The target is pyrrolidone-carboxylate peptidase from the Terrabacteria group: MKVLVTGFEPFGADSINASWEAVRRLPKRTAGIDIVAKCVPVVFGDAARIVEELIEQERPDAVLCTGVAAGRAQVTPEYVAINHRHARIADNEGFQPCDEPVVAGAPDAYFAAAPVYAMVKACREQGIPAAVSYSAGTYCCNDLFYSVRHFAQQRYPGMLVAFIHVPQCPEQVAKTGEAKPSMEPAMAARALEVMIETLCKDGN

The starting minibinder is: HLSEEERRKLERKLIKVVIRFAEAEEELEEVEEKLERDDDDDDGEELREEYEELKEALEEMEERIEELIEELFQ

Here is the predicted structure of the unmutated complex.
């Protein structure tokens, strides 16, 4: 079994992105599962293009995209991707879509093609805070999630696809002094490993 | 337990609420920005009222989402 896992590059002037910090800590292999890790740009459309090219090259059984969600204390698999872009701020290439579809003429939404509740249960059994989320937002995270999910539906309908949000790193929160939640990237990485292993158990 | 038709109906309802929730979040952010930038008094009362209405709507939609999820995945 091969799983493609992605994290985002830092946004703007940030020095790190918690999602990539978690993903880059993943082993190349866990529980007999091969892991291909890729850092993607915070750019509408481009992240999806890169992931779709990797899907063609690697032919993974599953794709787990990740992003950071400031303000969340738990690792959160996203249940649904919506066909909507609306950016309050520009992405790293200066694009700022306003009230646009992700894919014109495509369905309004897709559910994750992954056992998100089983993933959360497995994480909680390991002492890792996790919950299912129902709003991935309307920025680059949802854009990637919807785009990859739509691509897989058209080209590889049996492929598993999920998007996982992770909390900020403690060092990011420490800089502001605000009482905001954080999670060590090693714990977020362990959550991702647990979620990947859950996919293998469904293969019985 | 749910039939396939009942599940599809609930899933469609959930999708509609999630989309409306995302739209309301966008509107709330726009109102917050206006309150920070346009601090003149005439529009401020209407904007603060709109802010509170959007917050209430978002809370109601969150509750609705949770209810639909419970029905789908009990």
């Amino acid at each position: 079994m091969k799983v493609l896992v992605t994290g985002f590059e830092p946004f703007g002037a940030d020095s790190i992105n918690a999602s990539w910090e978690a993903v880059r800590r993943l082993p190349k292999r866990t529980a007999g599962i091969d892991i291909v890790a890729k850092c993607v740009p915070v750019v509408f459309g481009d992240a999806a293009r890169i992931v779709e090219e990797l899907i063609e090259q690697e032919r993974p059984d599953a794709v787990l995209c990740t992003g950071v969600a400031a303000g969340r204390a738990q690792v959160t698999p996203e249940y649904v991707a919506i066909n909507h872009r609306h950016a309050r701020i520009a992405d790293n290439e200066g694009f700022q879509p306003c009230d646009e579809p992700v894919v014109a003429g495509a369905p309004d939404a897709y559910f994750a093609a992954a056992p998100v509740y089983a993933m959360v249960k497995a994480c909680r059994e390991q002492g890792i805070p996790a919950a299912v989320s129902y709003s991935a937002g309307t920025y680059c995270c949802n854009d990637l999630f919807y785009s990859v999910r739509h691509f897989a539906q058209q080209r590889y309908p049996g492929m598993l696809v999920a998007f996982i949000h992770v909390p900020q790193c403690p060092e990011q929160v420490a800089k502001t002094g605000e009482a905001k939640p954080s999670m060590e990237p090693a714990m977020a990485a362990r959550a991702l490993e647990v979620m990947i292993e859950t996919l293998c158990k469904d293969g019985n | 337990h749910l039939s396939e038709e009942e599940r599809r109906k609930l899933e469609r309802k959930l999708i509609k609420v999630v989309i409306r929730f995302a739209e309301a979040e966008e509107e709330l952010e726009e109102v917050e920005e206006k309150l920070e930038r346009d601090d003149d008094d005439d529009d401020g009362e209407e904007l603060r009222e709109e802010y509170e209405e959007l917050k209430e709507a978002l809370e109601e939609m969150e509750e609705r989402i949770e209810e639909l999820i419970e029905e789908l995945f009990q």

Every structure and binding effect here comes from computation, and none has been measured.

The first step changes the binder's I to V at position 19, E to A at 26, and E to D at both 29 and 33. Predicted binding is weaker than that of the starting design, which remains the parent sequence. In the parent, I19 rests on target I82, E26 hydrogen-bonds to target H84 and T138, and E29 and E33 form salt bridges with target R88. All four side chains get shorter and may lose reach, but the variant cannot be placed reliably and no single substitution can be blamed.

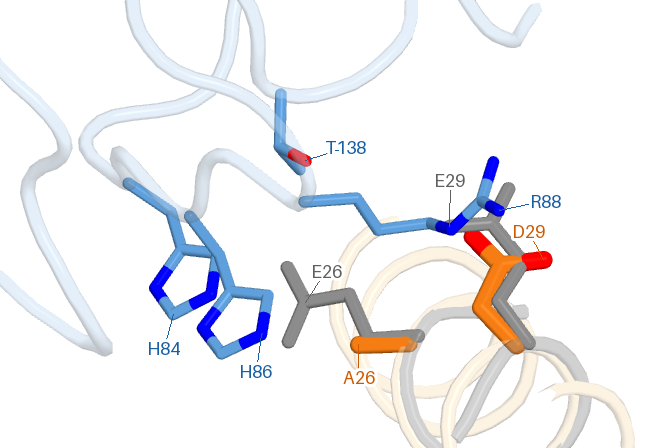
E to A at 26 and E to D at 29, overlaid on the parent's pose, with old side chains gray, new ones orange, and target H84, H86, R88 and T138 blue. In every panel, a dashed line is a polar contact in that particular model; the description keeps to bonds found in a majority of the models.

With E to V at position 11, predicted affinity falls. The parent's E11, on the first helix, lies against target F111. The valine variant has no dependable bound model, so the contacts leave the loss unexplained.

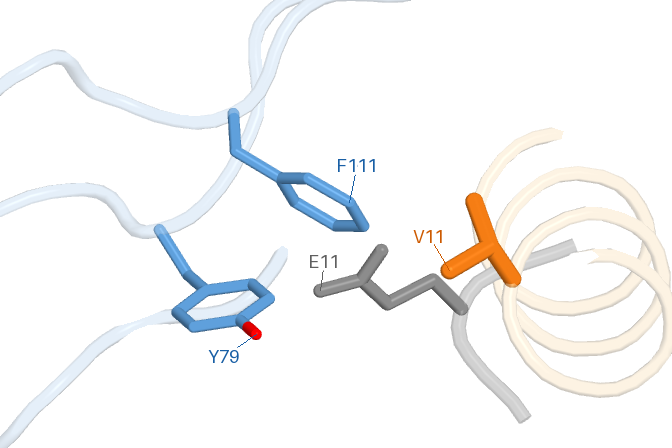
E to V at 11, with target Y79 and F111.

By the model's reckoning, E to R at position 33 makes a weaker binder. E33 pairs with the positive charge of target R88. The variant's placement is uncertain, but swapping that attraction for repulsion between two arginines is a plausible cause.

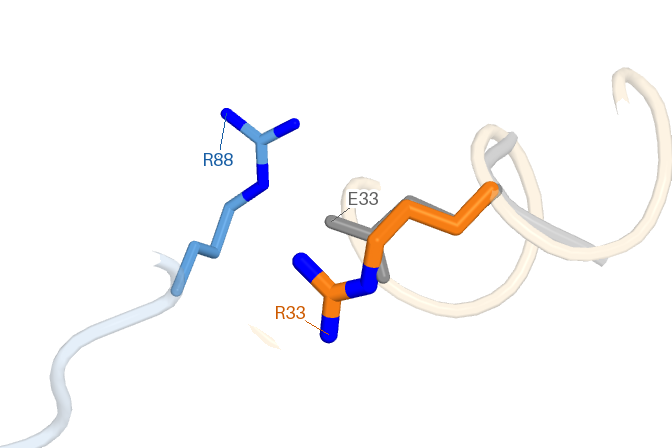
E to R at 33, overlaid on the parent's pose, with target R88.

With E to L at position 26, the modelled grip neither tightens nor loosens, and the parent sequence stays. Leucine keeps the contact with target H86 but gives up the hydrogen bonds to H84 and T138. Those bonds may offer little net benefit here, or nonpolar contact may make up for them.

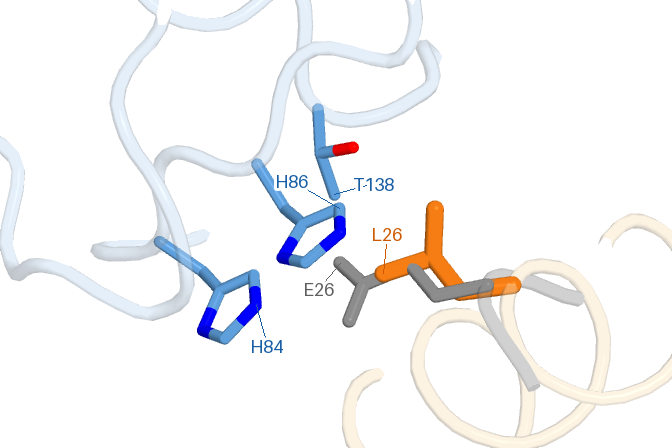
E to L at 26, with target H84, H86 and T138.

The next step combines L to F at position 14, A to L at 22, I to L at 69 and F to Y at 73. The computed change in binding is a large decrease. In the parent, L14, I69 and F73 gather around target Y79, while A22 just grazes target I82 and T138. Larger or differently branched side chains could crowd these spots, though without a trustworthy bound structure that is only an inference about the group.

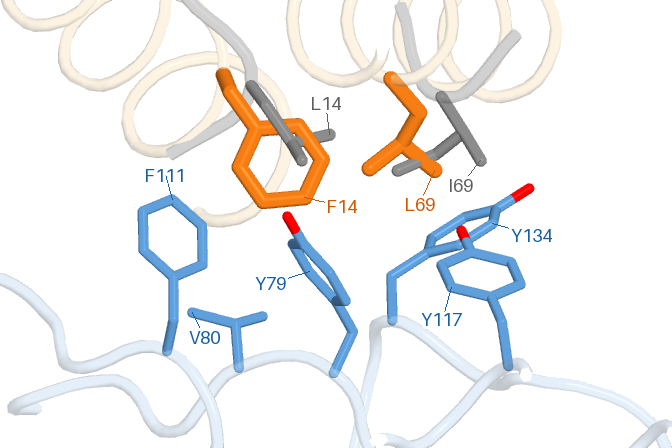
I to L at 69 and L to F at 14, with target Y79, V80, F111, Y117 and Y134.

With E to K at position 11, E to A at 26, E to D at 33 and L to K at 47, predicted binding holds, and the parent is unchanged. K11 still leans on target F111, A26 touches target H86, and D33 keeps the salt bridge to target R88. Position 47 makes no lasting contact either way. Since A26 and D33 are tolerated here, suspicion for the first step's loss shifts toward V19 or D29, though the backgrounds differ.

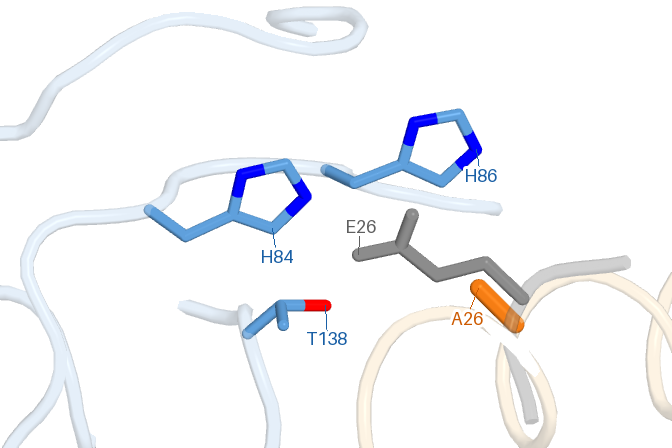
E to A at 26, with target H84, H86 and T138.

Next come F to Y at position 21 and L to I at 72. Computed binding is on par with that of the parent sequence, so neither is kept. Either ring at 21 sits against target S135, with no new contact from the added hydroxyl, and neither residue at 72 consistently reaches the target.

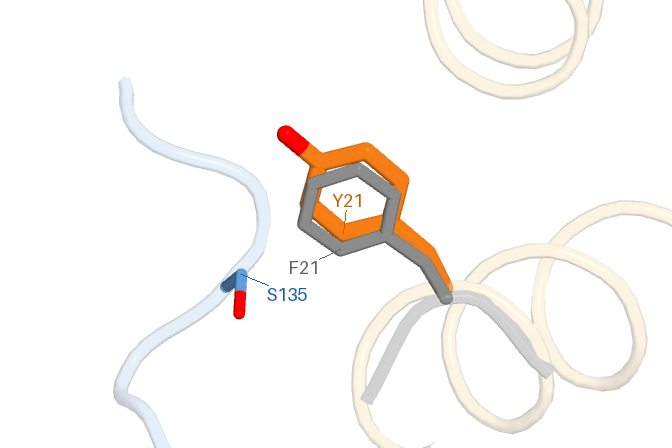
F to Y at 21, with target S135.

For A to Y at position 22, E to T at 33, I to L at 69 and F to I at 73, expected affinity falls. The variant finds no convincing bound arrangement. Tyrosine may be too big for the space A22 occupies, threonine cannot form a salt bridge with target R88, and the other two substitutions reshape side chains that meet target Y79. Any of these could contribute.

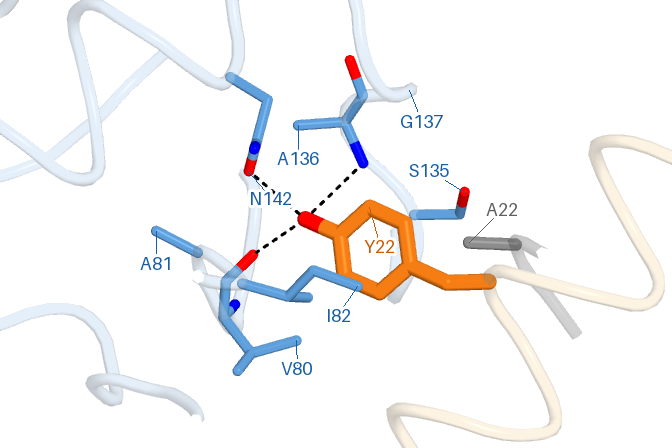
A to Y at 22, with nearby target residues including V80, I82, S135 and N142.

E to L at position 29 together with E to W at 62 gives a far stronger binder by the model's reckoning, and this becomes the parent sequence. On the second helix, E62 has no stable contact, whereas W62 lies against target Y134. L29 still touches target R88, and the salt bridge it gives up passes to binder E26. Covering an aromatic ring while retaining charge pairing could explain the gain, but the two substitutions are not tested separately.

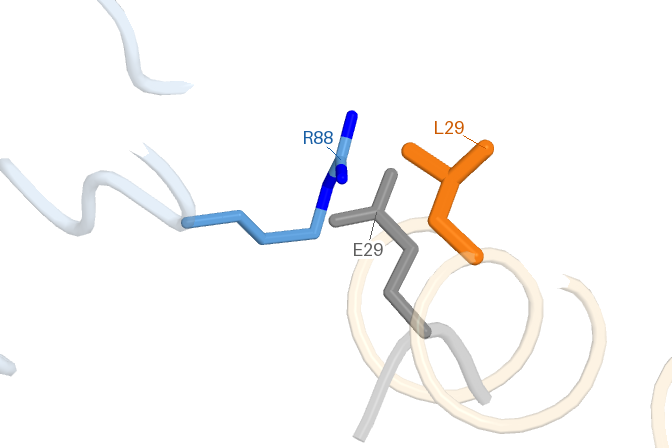
E to L at 29, with target R88.

With E to K at position 23, the predicted grip tightens, and the substitution is carried forward. The glutamate makes no lasting contact, but lysine reaches target H84. Nearby, binder E26 shifts its packing from target H86 to T138. Lysine's long hydrocarbon stem probably suits the histidine ring, and removing a negative charge from this acidic binder may also help.

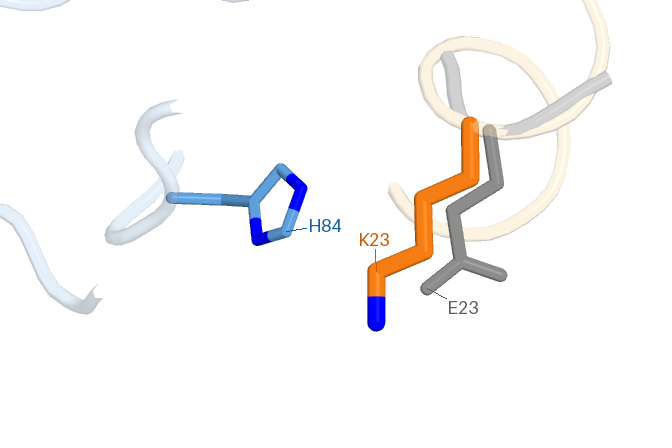
E to K at 23, with target H84.

The following step makes R to Q at position 12, L to I at 14, E to Q at 60 and I to V at 69. The computed effect is an increase in binding, so all four enter the parent sequence. Positions 12 and 60 stay out of steady contact. I14 keeps target F111 but leaves Y79, while V69 adds target Y117 to its neighbors Y79 and Y134.

Elsewhere, binder W62 gains target S133, and binder E26 regains target H86 and the hydrogen bond to H84 while losing its salt bridge to R88. The helices may be settling into a better fit, though no one substitution can take the credit.

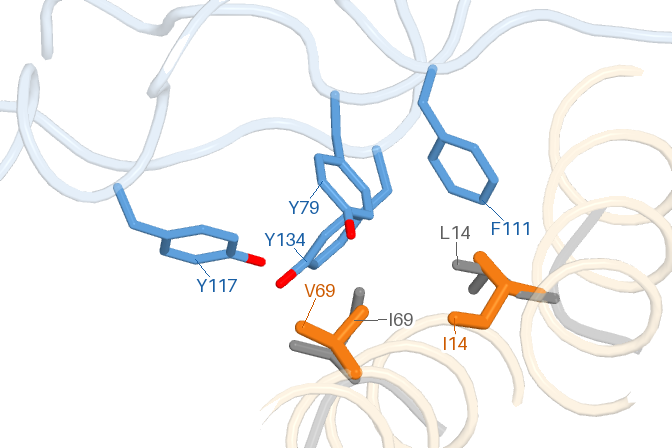
I to V at 69 and L to I at 14, with target Y79, F111, Y117 and Y134.

With I to M at positions 14 and 19, A to S at 22 and I to V at 65, modelled binding worsens sharply. M14 picks up target Y79, but M19 loses target D108 while keeping I82. S22 remains a glancing contact, and V65 still meets target Y134. Binder E66 also leaves target Y134, and binder V69 leaves target Y79. Replacing three isoleucines with more flexible or smaller side chains may loosen the fit across both helices.

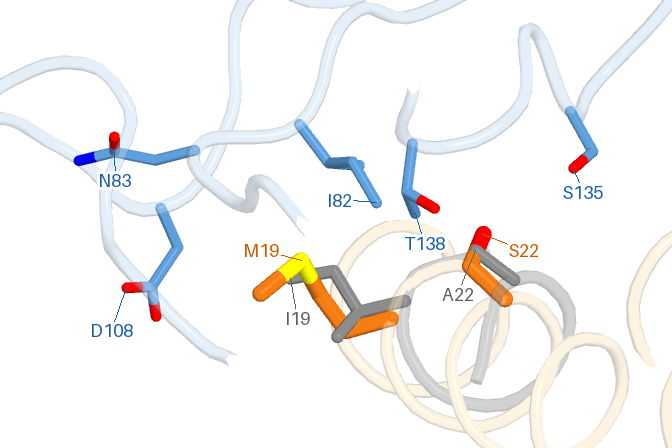
I to M at 19 and A to S at 22, with target I82, N83, D108, S135 and T138.

For K to Q at position 9 with F to R at 73, predicted binding matches that of the parent sequence, which is retained. Position 9 has no regular partner on the target. F73 now rests against target Y117, and arginine does likewise, suggesting that this contact does not require a ring.

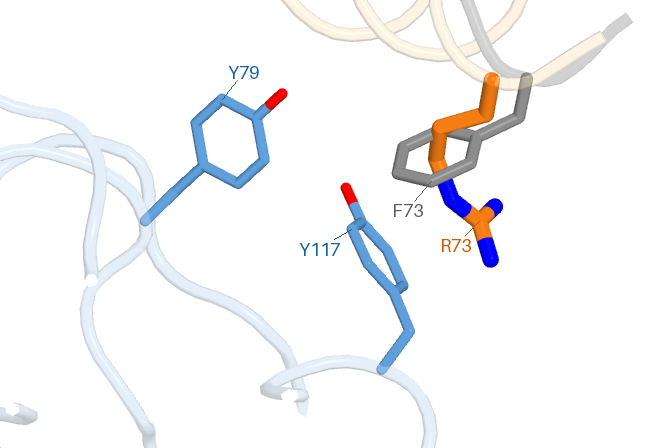
F to R at 73, with target Y79 and Y117.

With E to K at position 26 and L to A at 72, computed affinity drops. K26 keeps target H86 and forms a salt bridge with target D99, but the hydrogen bonds to target H84 and T138 disappear. A72 loses a faint touch on target Y79, binder K23 leaves target H84, and binder V69 leaves target Y134. The new salt bridge apparently fails to cover these losses, which either substitution could drive.

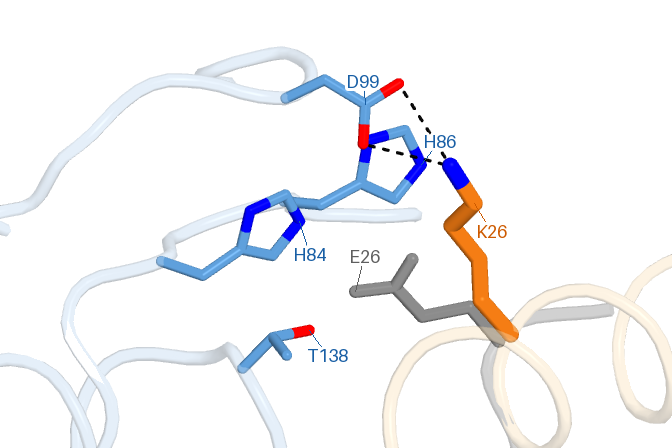
E to K at 26, with target H84, H86, D99 and T138.

Changing E to P at position 11, F to M at 21, E to D at 66 and F to H at 73 yields about as good a binder as the parent in the model, and none is adopted. P11 retains target F111, and H73 retains target Y117. M21 moves from target S135 to Y134, to which binder D66 adds a hydrogen bond. That bond brings no evident net gain, perhaps because of a cost elsewhere, such as proline in a helix.

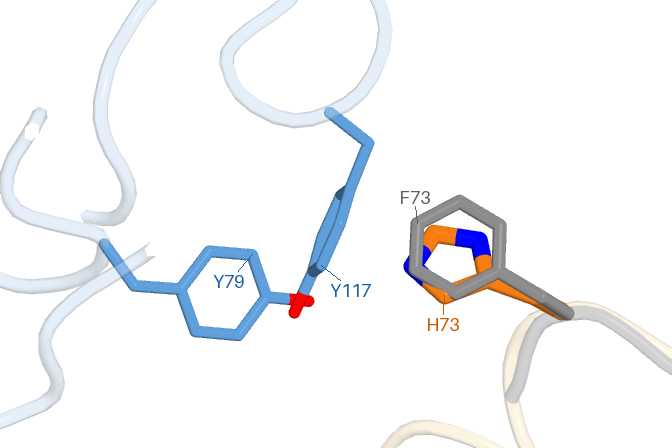
F to H at 73, with target Y79 and Y117.

The best design overall carries Q12, I14, K23, L29, Q60, W62 and V69. Its interface is modelled with confidence, and it is predicted to bind far better than the start.

Its sequence is: HLSEEERRKLEQKIIKVVIRFAKAEEELLEVEEKLERDDDDDDGEELREEYEELKEALEQMWERIEELVEELFQ

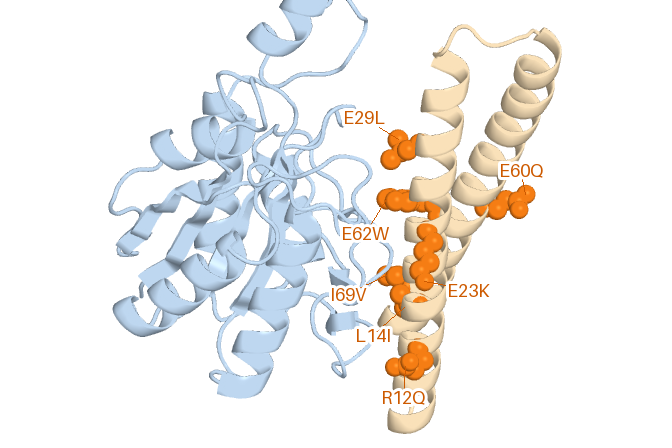
The whole final complex, with the target pale blue, the binder pale orange, and side chains that differ from the start as orange spheres.

For this target, the predictions favor a closely fitted nonpolar face spread over two helices. On the first, binder I14, I15, V18 and I19 cover the target's strand residues V80, I82, A109 and F111. On the second, W62, I65 and V69 surround target Y134, with V69 also reaching Y79 and Y117. The largest predicted gain comes with a big aromatic at 62 paired with leucine at 29.

At the target's polar loop, the predictions favor lysine at binder position 23 against target H84 and an acid at 33 facing target R88. Glutamate at 26 supplies hydrogen bonds, although leucine does as well in the starting background. Positions 21 and 73 accept several kinds of side chain.

The clearest things to avoid are arginine at 33 and valine at 11, each of which lowers predicted binding alone. Anything larger than alanine at 22, replacements for I19, leucine at 69 and lysine at 26 also look unfavorable, but that evidence comes only from combined substitutions.